# Reading the interface of a minibinder against an FCD domain-containing protein

Our target is an FCD domain-containing protein from Alphaproteobacteria.

Target sequence: MTWRDDLDALQFVAKNHGNCLVHRRAFRALLQKPPLQRDCEAFFQEHREAFEAAASAKIDAKTIADGVNFHLNSRQIRASLEEMGAGSRSQFVE

Starting minibinder sequence: QNYEKTKERTVELTKKNGEKLYLKGIMIYRSSSSESPYTIYLKLYDSNGKELDEQTFFFVNDKWPSPDADFEDVLNNYVENIKEEIGIVESKLQ

Backbone model:
Amino acid sequence: MTWRDDLDALQFVAKNHGNCLVHRRAFRALLQKPPLQRDCEAFFQEHREAFEAAASAKIDAKTIADGVNFHLNSRQIRASLEEMGAGSRSQFVE
Amino acid sequence: QNYEKTKERTVELTKKNGEKLYLKGIMIYRSSSSESPYTIYLKLYDSNGKELDEQTFFFVNDKWPSPDADFEDVLNNYVENIKEEIGIVESKLQ
């Protein structure tokens, strides 16, 4: 993955071979604090599979062509994080 | 070959308390630029015209969906990213 200073965003390659961009403001919503670039990168690396799944879901839902770039927002990523967390837990916390 | 075109859109945002904010998007085409064929500027204003936030998006080469699709996507993604933090309950394209 690469940080794009010109877009203030993290960039990674998605399954369509295009670049997926996640803006610092999306990480701000996910982390509930204004993050440094290194905080965004660390969060991405910790949850890489969730980001990749969210990108894959958007590619499929929007029929994004091969090699075409696109963005993810915090809501799309949070949905993926919750799905993966729910899939690894057997009960709801009370 | 340095032909520029502009497109402008404003999204009215309503906070839970009824306060209005205005997200202005401006897109500039650079018909002969291979490095940044179009650029999208987002600026967020309060009801008094004070600029609260700003983001710039550079779209290089032809690996992006389209200028119109990208313009819609960055506007929507920005709104989704700030919705919880700022308490946006309604958005309306003007």

Every structure and binding outcome here is a computer prediction, not a measurement.

## 1. N81T

We begin on the binder's helix, replacing Asn81 with threonine. The asparagine nestles against the target's Arg25, Ala26 and Asn73 and hydrogen-bonds to its Ser74, backbone included.

The edit shifts predicted binding unfavorably, so we keep the starting design. No reliable pose emerges, but a shorter, branched side chain may struggle to reach those bonding partners.

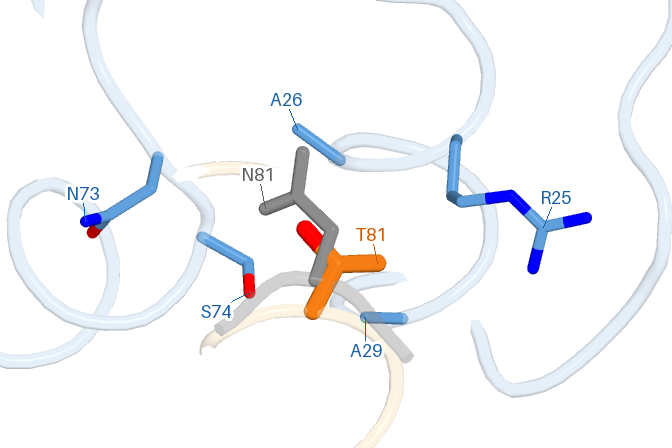
N81T near target Arg25, Asn73 and Ser74, with the old side chain gray, the new one orange and target residues blue. Here and below, any dashes link polar atoms that lie close in one sampled model; the description keeps to bonds found in a majority of the models.

## 2. W64S+E85N

In a binder loop, Trp64 lies against the target's Leu21, Asn69 and His71. On the binder's helix, Glu85 forms salt bridges with target Arg25 and Arg28.

With serine and asparagine in their places, predicted engagement falls sharply, and the binder's placement is uncertain. We have removed an aromatic surface and a charge together, and either loss could be responsible.

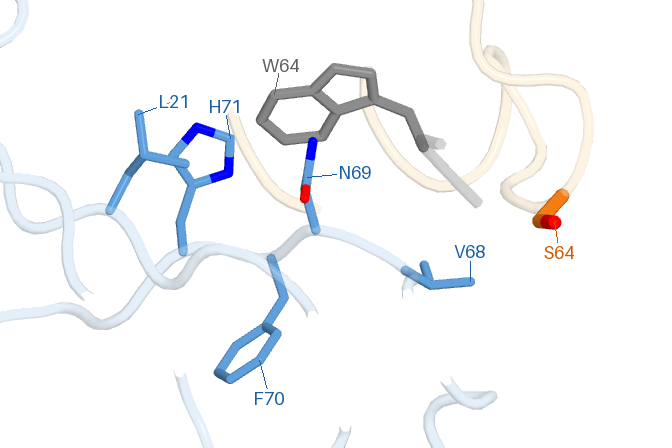
W64S, overlaid on the earlier pose, near target Leu21, Asn69 and His71.

## 3. E80F

Next, phenylalanine replaces the binder's helical Glu80, which touches target Asn73 and pairs with target Arg75.

This variant is predicted to engage less strongly than the best design so far. We have no dependable pose, but the likely cost is the salt bridge, which an uncharged ring cannot make.

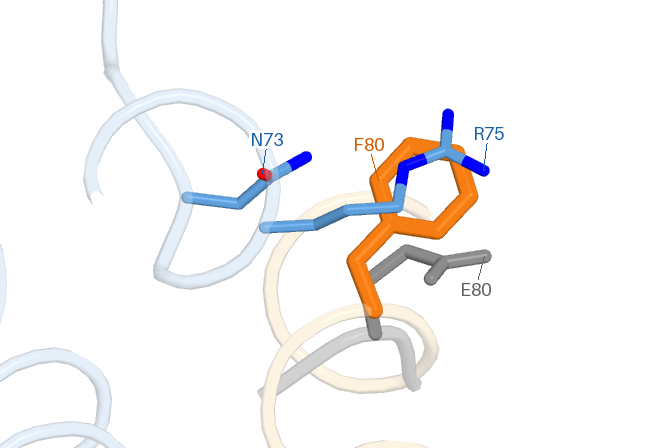
E80F beside target Asn73 and Arg75.

## 4. Q55D+W64Q

Gln55, on the binder's fourth strand, only grazes target Arg25. It becomes aspartate, while glutamine replaces the loop tryptophan that covers target Leu21, Asn69 and His71.

Together the edits move modelled binding downward, with no trustworthy pose. Glutamine may be a poor substitute for a broad ring, though we cannot separate that from the new acid.

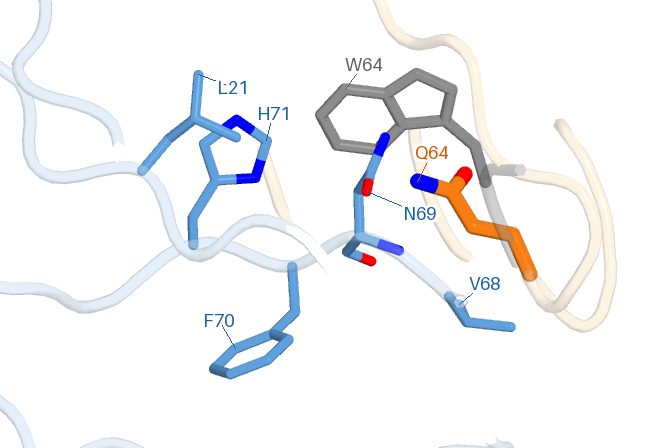
W64Q, overlaid on the earlier pose, near target Leu21, Asn69 and His71.

## 5. F57M+D73L

The binder's strand residue Phe57 rests on target His23, and its helical Asp73 pairs with target Lys58. Here they become methionine and leucine.

Computed engagement is greatly reduced, and the geometry is unresolved. Losing the flat ring, the charge pair or both could account for that.

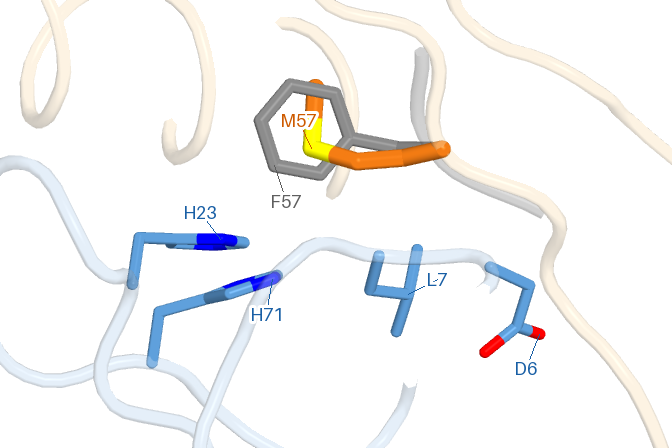
F57M, overlaid on the earlier pose, near target Leu7 and His23.

## 6. N81L

We return to binder Asn81, the hydrogen-bonding partner of target Ser74, and try leucine.

The variant is expected to bind far less strongly than the starting design, which remains our best design so far. It has no convincing pose. Since leucine is close to asparagine in shape but has a nonpolar tip, we can infer that filling this space is not enough.

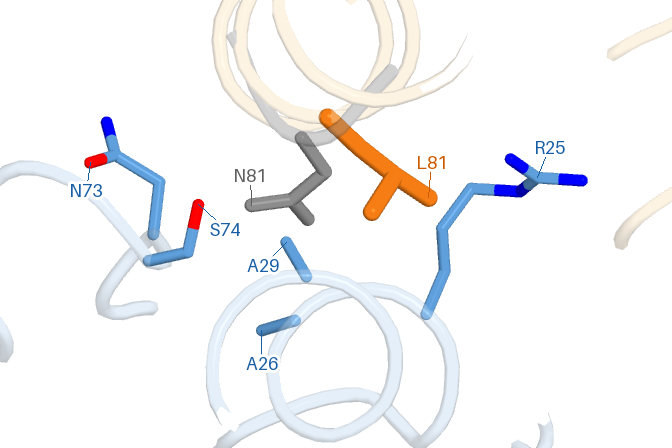
N81L, overlaid on the earlier pose, near target Arg25, Asn73 and Ser74.

## 7. D53E

On the binder's fourth strand, Asp53 forms a salt bridge with target Arg25. Glutamate keeps the charge and adds one methylene group.

Predicted binding shifts favorably by a large margin, and we carry D53E forward. Glu53 pairs with target Arg28 as well as Arg25, so reach is the likely explanation.

Other contacts adjust too. Binder Phe58 gains a backbone hydrogen bond with target Asp6, binder Phe59 trades target His71 for Leu7, and binder Asp62 hydrogen-bonds to target Asn69. The bridge from binder Asp73 to target Lys58 disappears.

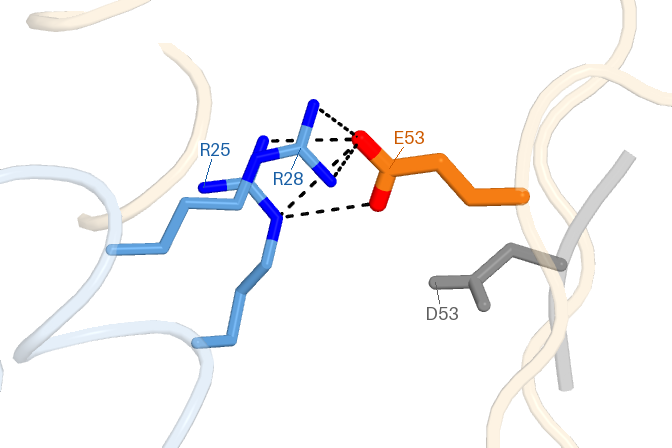
D53E beside target Arg25 and Arg28.

## 8. F58L+W64F

Now leucine replaces the strand's Phe58, whose backbone bonds to target Asp6. Phenylalanine replaces the loop's Trp64, which at this point touches target Leu7, Leu21, Asn69, Phe70 and His71.

Modelled engagement improves, and both edits stay. The backbone bond survives, and the smaller ring still covers target Leu21, Asn69 and His71. Binder Val74, Asn77 and Glu84 gain contacts with target His71, Lys58 and Ala29, respectively, while binder Asp62 lets go of target Asn69. Smaller side chains may let the helix settle closer, but we cannot credit either edit alone.

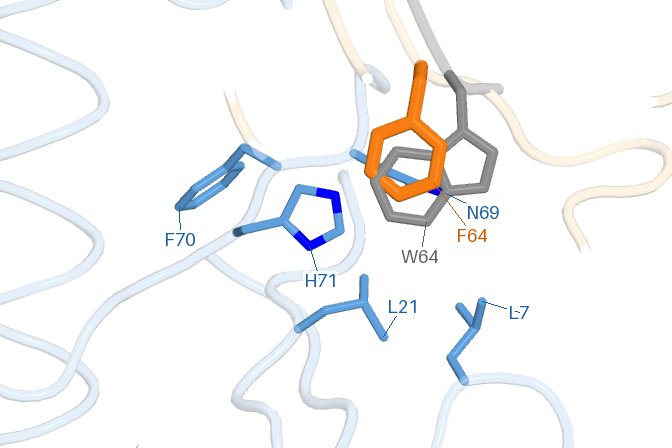
W64F among target Leu7, Leu21, Asn69, Phe70 and His71.

## 9. I86Y

Ile86, on the binder's helix, hardly reaches target Arg25. What happens with tyrosine?

The variant is predicted to engage much more strongly, and it becomes the best design so far. Yet tyrosine also just brushes that arginine. Binder Asn81 gains a backbone hydrogen bond to target Arg25 and binder Ile82 packs against it, while binder Glu84 loses packing on target Ala29, Ser74 and Arg78. The helix may be reseating, but these contacts do not readily explain so large a gain.

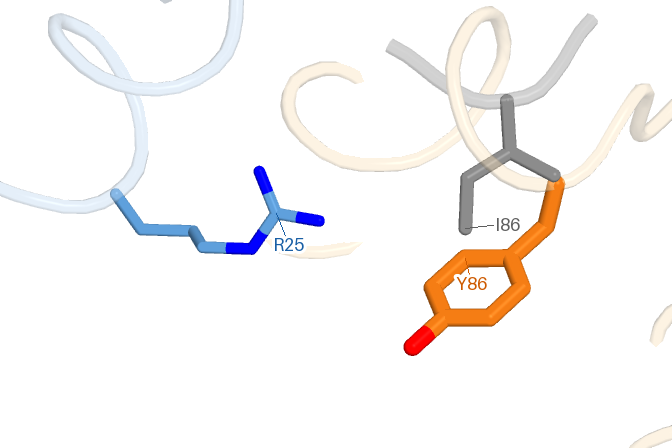
I86Y beside target Arg25.

## 10. N81D

Aspartate now replaces binder Asn81, which hydrogen-bonds to target Arg25 and Ser74 and also touches target Ala26 and Asn73.

This leaves predicted binding about where it was, and we keep asparagine. Every contact at the position is preserved. Set beside threonine and leucine, this suggests that the site needs a polar group of this length and shape, charged or not.

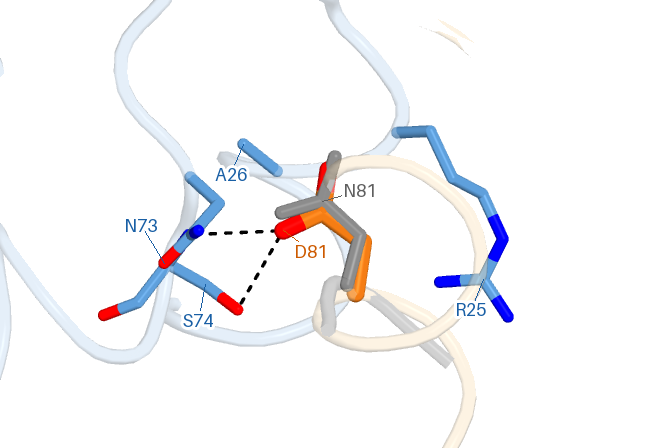
N81D among target Arg25, Ala26, Asn73 and Ser74.

## 11. N77V

One helical turn away, binder Asn77 hydrogen-bonds to target Lys58 and Asn73. It becomes valine.

Computed engagement is reduced. Valine still leans on target Asn73, but the hydrogen bonds are gone, which is probably the cost. Some packing is also exchanged elsewhere in the interface.

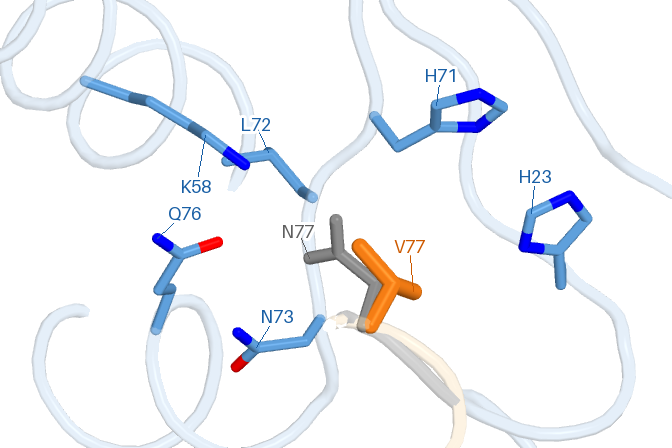
N77V near target Lys58, His71 and Asn73.

## 12. D62E

In the binder's loop, Asp62 now forms a salt bridge with target Arg4. We lengthen it to glutamate.

The variant is expected to engage about as strongly as the best design so far, so aspartate stays. The same bridge forms, and the extra reach apparently has nothing to add here.

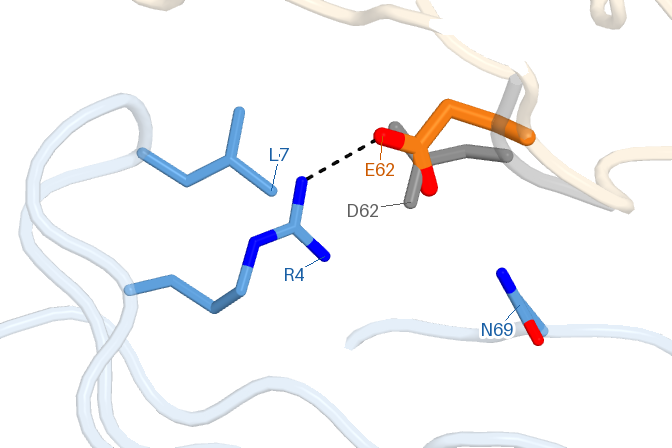
D62E near target Arg4, Leu7 and Asn69.

## 13. E53Y

Binder Glu53 lies against target Arg25 and forms salt bridges with it and with target Arg28. This design puts tyrosine there.

Predicted binding shifts steeply downward. The ring retains the packing but not the bridges. Along the strand, binder Phe57 loses target Leu7 and His23, and binder Leu58 loses its backbone bond, although binder Asp73 regains target Lys58. The glutamate's charge pairing seems to help anchor the whole strand.

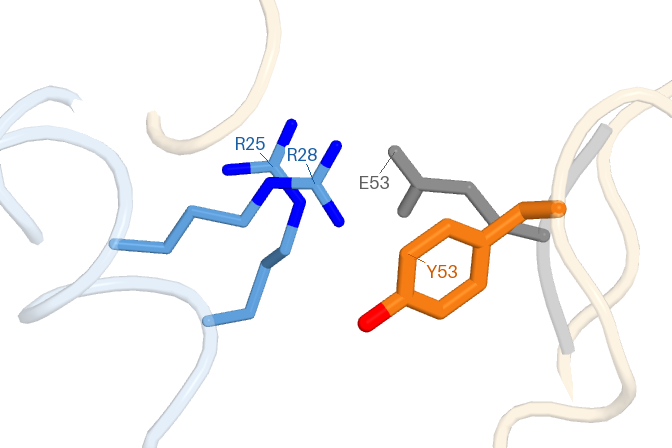
E53Y beside target Arg25 and Arg28.

## 14. F57L+D70E

The binder's Phe57 sits against target Leu7 and His23, and its helical Asp70 hydrogen-bonds to target His71. They become leucine and glutamate.

Modelled engagement declines. Leucine keeps the same partners, but glutamate finds no lasting contact. Binder Phe59 and Val74 also come away from target His71, and binder Asn81 loses its backbone bond to target Arg25. Loosening around that histidine is a plausible cause, though either edit could produce it.

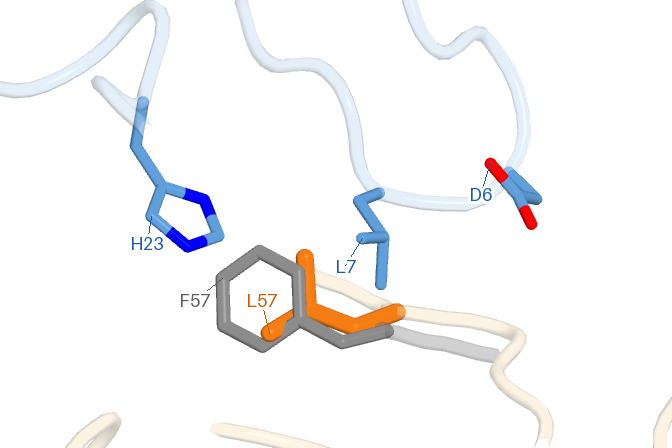
F57L near target Asp6, Leu7 and His23.

## 15. F64Y+K83H

The binder's Phe64 currently touches target Leu21, Asn69, Phe70 and His71, while its helical Lys83 sits near the similarly charged target Arg75. We substitute tyrosine and histidine.

The variant is predicted to engage far less strongly. Histidine packs against and hydrogen-bonds to target Arg75, but tyrosine lacks the contact with target Phe70, and binder Phe59 and Asp70 lose target His71. The added hydroxyl may disturb this patch, although the pair does not isolate it.

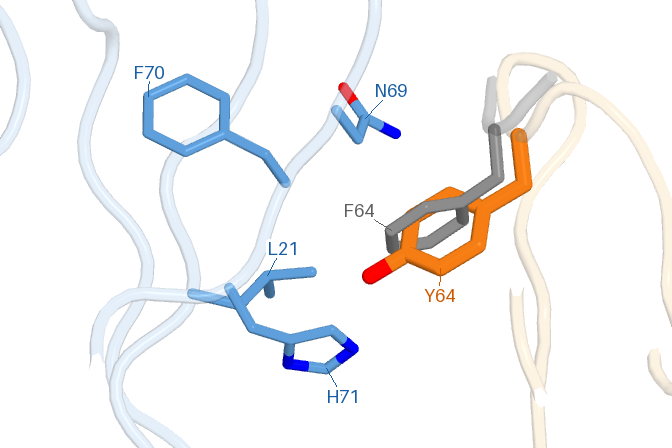
F64Y among target Leu21, Asn69, Phe70 and His71.

## 16. E53D+Y78R

Here binder Glu53, the partner of target Arg25 and Arg28, returns to aspartate. The binder's helical Tyr78, which rests against target Arg25, becomes arginine.

Computed binding shifts very unfavorably, with no reliable pose. We have already seen aspartate rank well below glutamate here, and a positive charge beside the target's arginines could add repulsion.

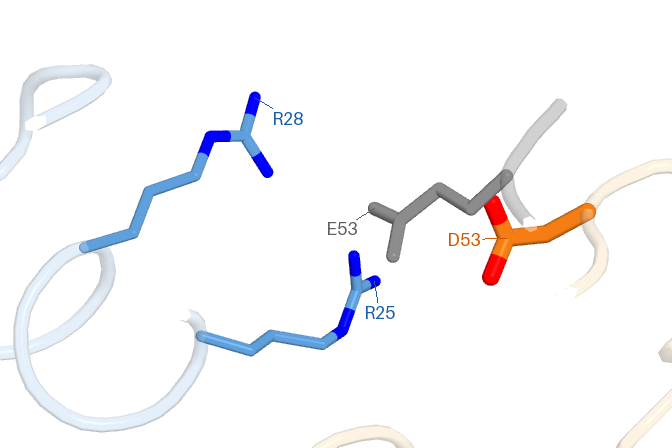
E53D, overlaid on the earlier pose, beside target Arg25 and Arg28.

## 17. V74Q+I82W

On the binder's helix, Val74 touches target His71 and Ile82 touches target Arg25. They grow into glutamine and tryptophan.

Predicted engagement drops heavily. Both keep their partners, glutamine adds a hydrogen bond to target His23, and binder Asp73 pairs with target Lys58. However, binder Glu53 loses its packing on target Arg25, and binder Leu58 its backbone bond to target Asp6. Extra bulk at either position may pry the strand away.

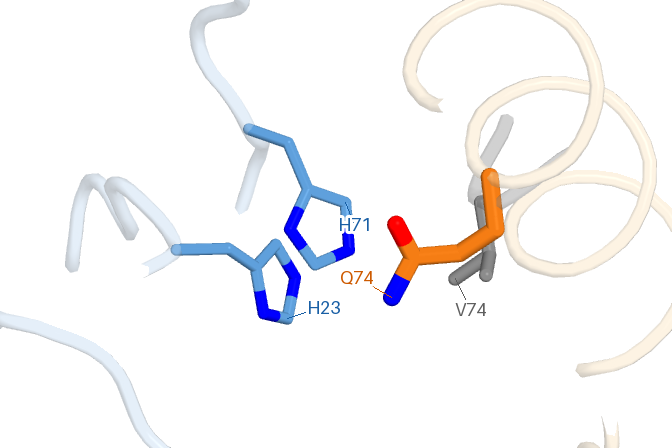
V74Q beside target His23 and His71.

## 18. E84D

The binder's helical Glu84 forms a salt bridge with target Arg78. We shorten it to aspartate.

The variant is modelled as engaging about as strongly as the best design so far, and glutamate stays. Aspartate pairs with target Arg75 as well as Arg78, while binder Asn81 loses its backbone bond to target Arg25. Those changes may offset each other.

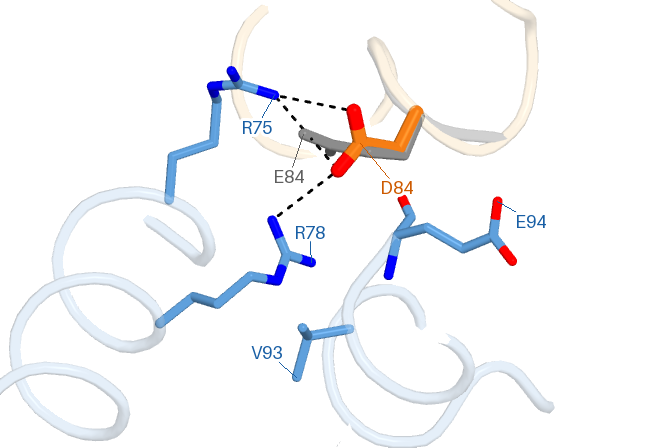
E84D near target Arg75 and Arg78.

## 19. K83Q

Binder Lys83 holds a positive charge close to target Arg75. Glutamine makes the position neutral.

Predicted binding remains roughly unchanged, so we keep lysine. Glutamine only skims the arginine, and the like-charge pairing it removes was probably costing little.

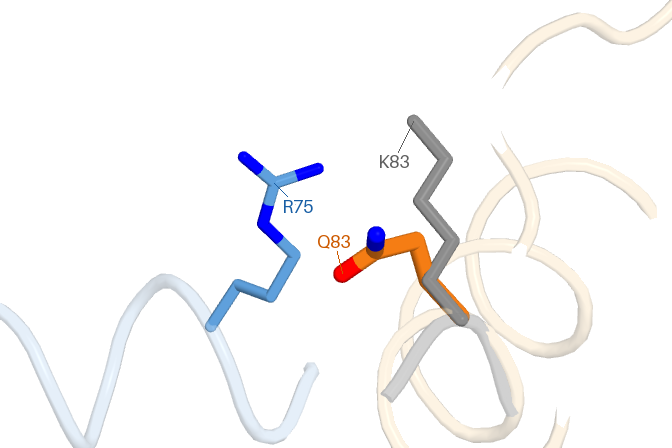
K83Q beside target Arg75.

## What this target wants from a binder

The best design overall carries D53E+F58L+W64F+I86Y. It ranks far above the start in predicted binding, with a confidently modelled interface.

Final sequence: QNYEKTKERTVELTKKNGEKLYLKGIMIYRSSSSESPYTIYLKLYDSNGKELEEQTFLFVNDKFPSPDADFEDVLNNYVENIKEEYGIVESKLQ

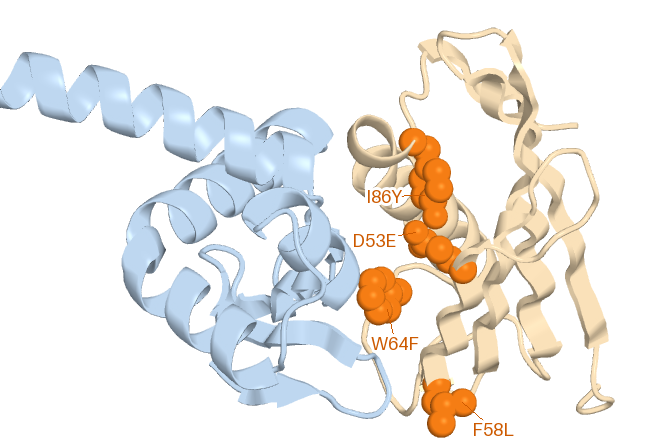
The final complex, with the target pale blue, the binder pale orange and the side chains changed by D53E+F58L+W64F+I86Y as orange spheres.

The predictions favor acidic side chains facing the target's Arg25 and Arg28. The clearest case is binder position 53, where glutamate supplies both charge and reach. Binder Glu85 shares those partners, while binder Tyr78 and Ile82 pack against target Arg25. Tyrosine is strongly favored over isoleucine at binder position 86, for reasons that remain unclear.

Along the binder's helix, they favor compact hydrogen-bonding groups: asparagine at 77, and asparagine or aspartate at 81. They also favor keeping binder Glu80 opposite target Arg75. There is more freedom at binder positions 62 and 84, where either acid serves, and at 83, where lysine and glutamine rank alike.

Around the target's Leu7, Leu21, His23 and His71, the favored binder presents phenylalanines at 57, 59 and 64, supported by backbone bonds from its Leu58 and Lys63. This lesson is more tentative, because positions 57, 58 and 64 change only in paired edits, and 59 never changes.

Finally, the predictions argue against replacing the binder's polar anchors at 53, 77, 80 and 81 with hydrophobic or aromatic side chains. Less certainly, they disfavor serine, glutamine or tyrosine at 64, a positive charge at 78, and added bulk at 74 and 82. A new contact is best judged by what happens to the rest of the interface.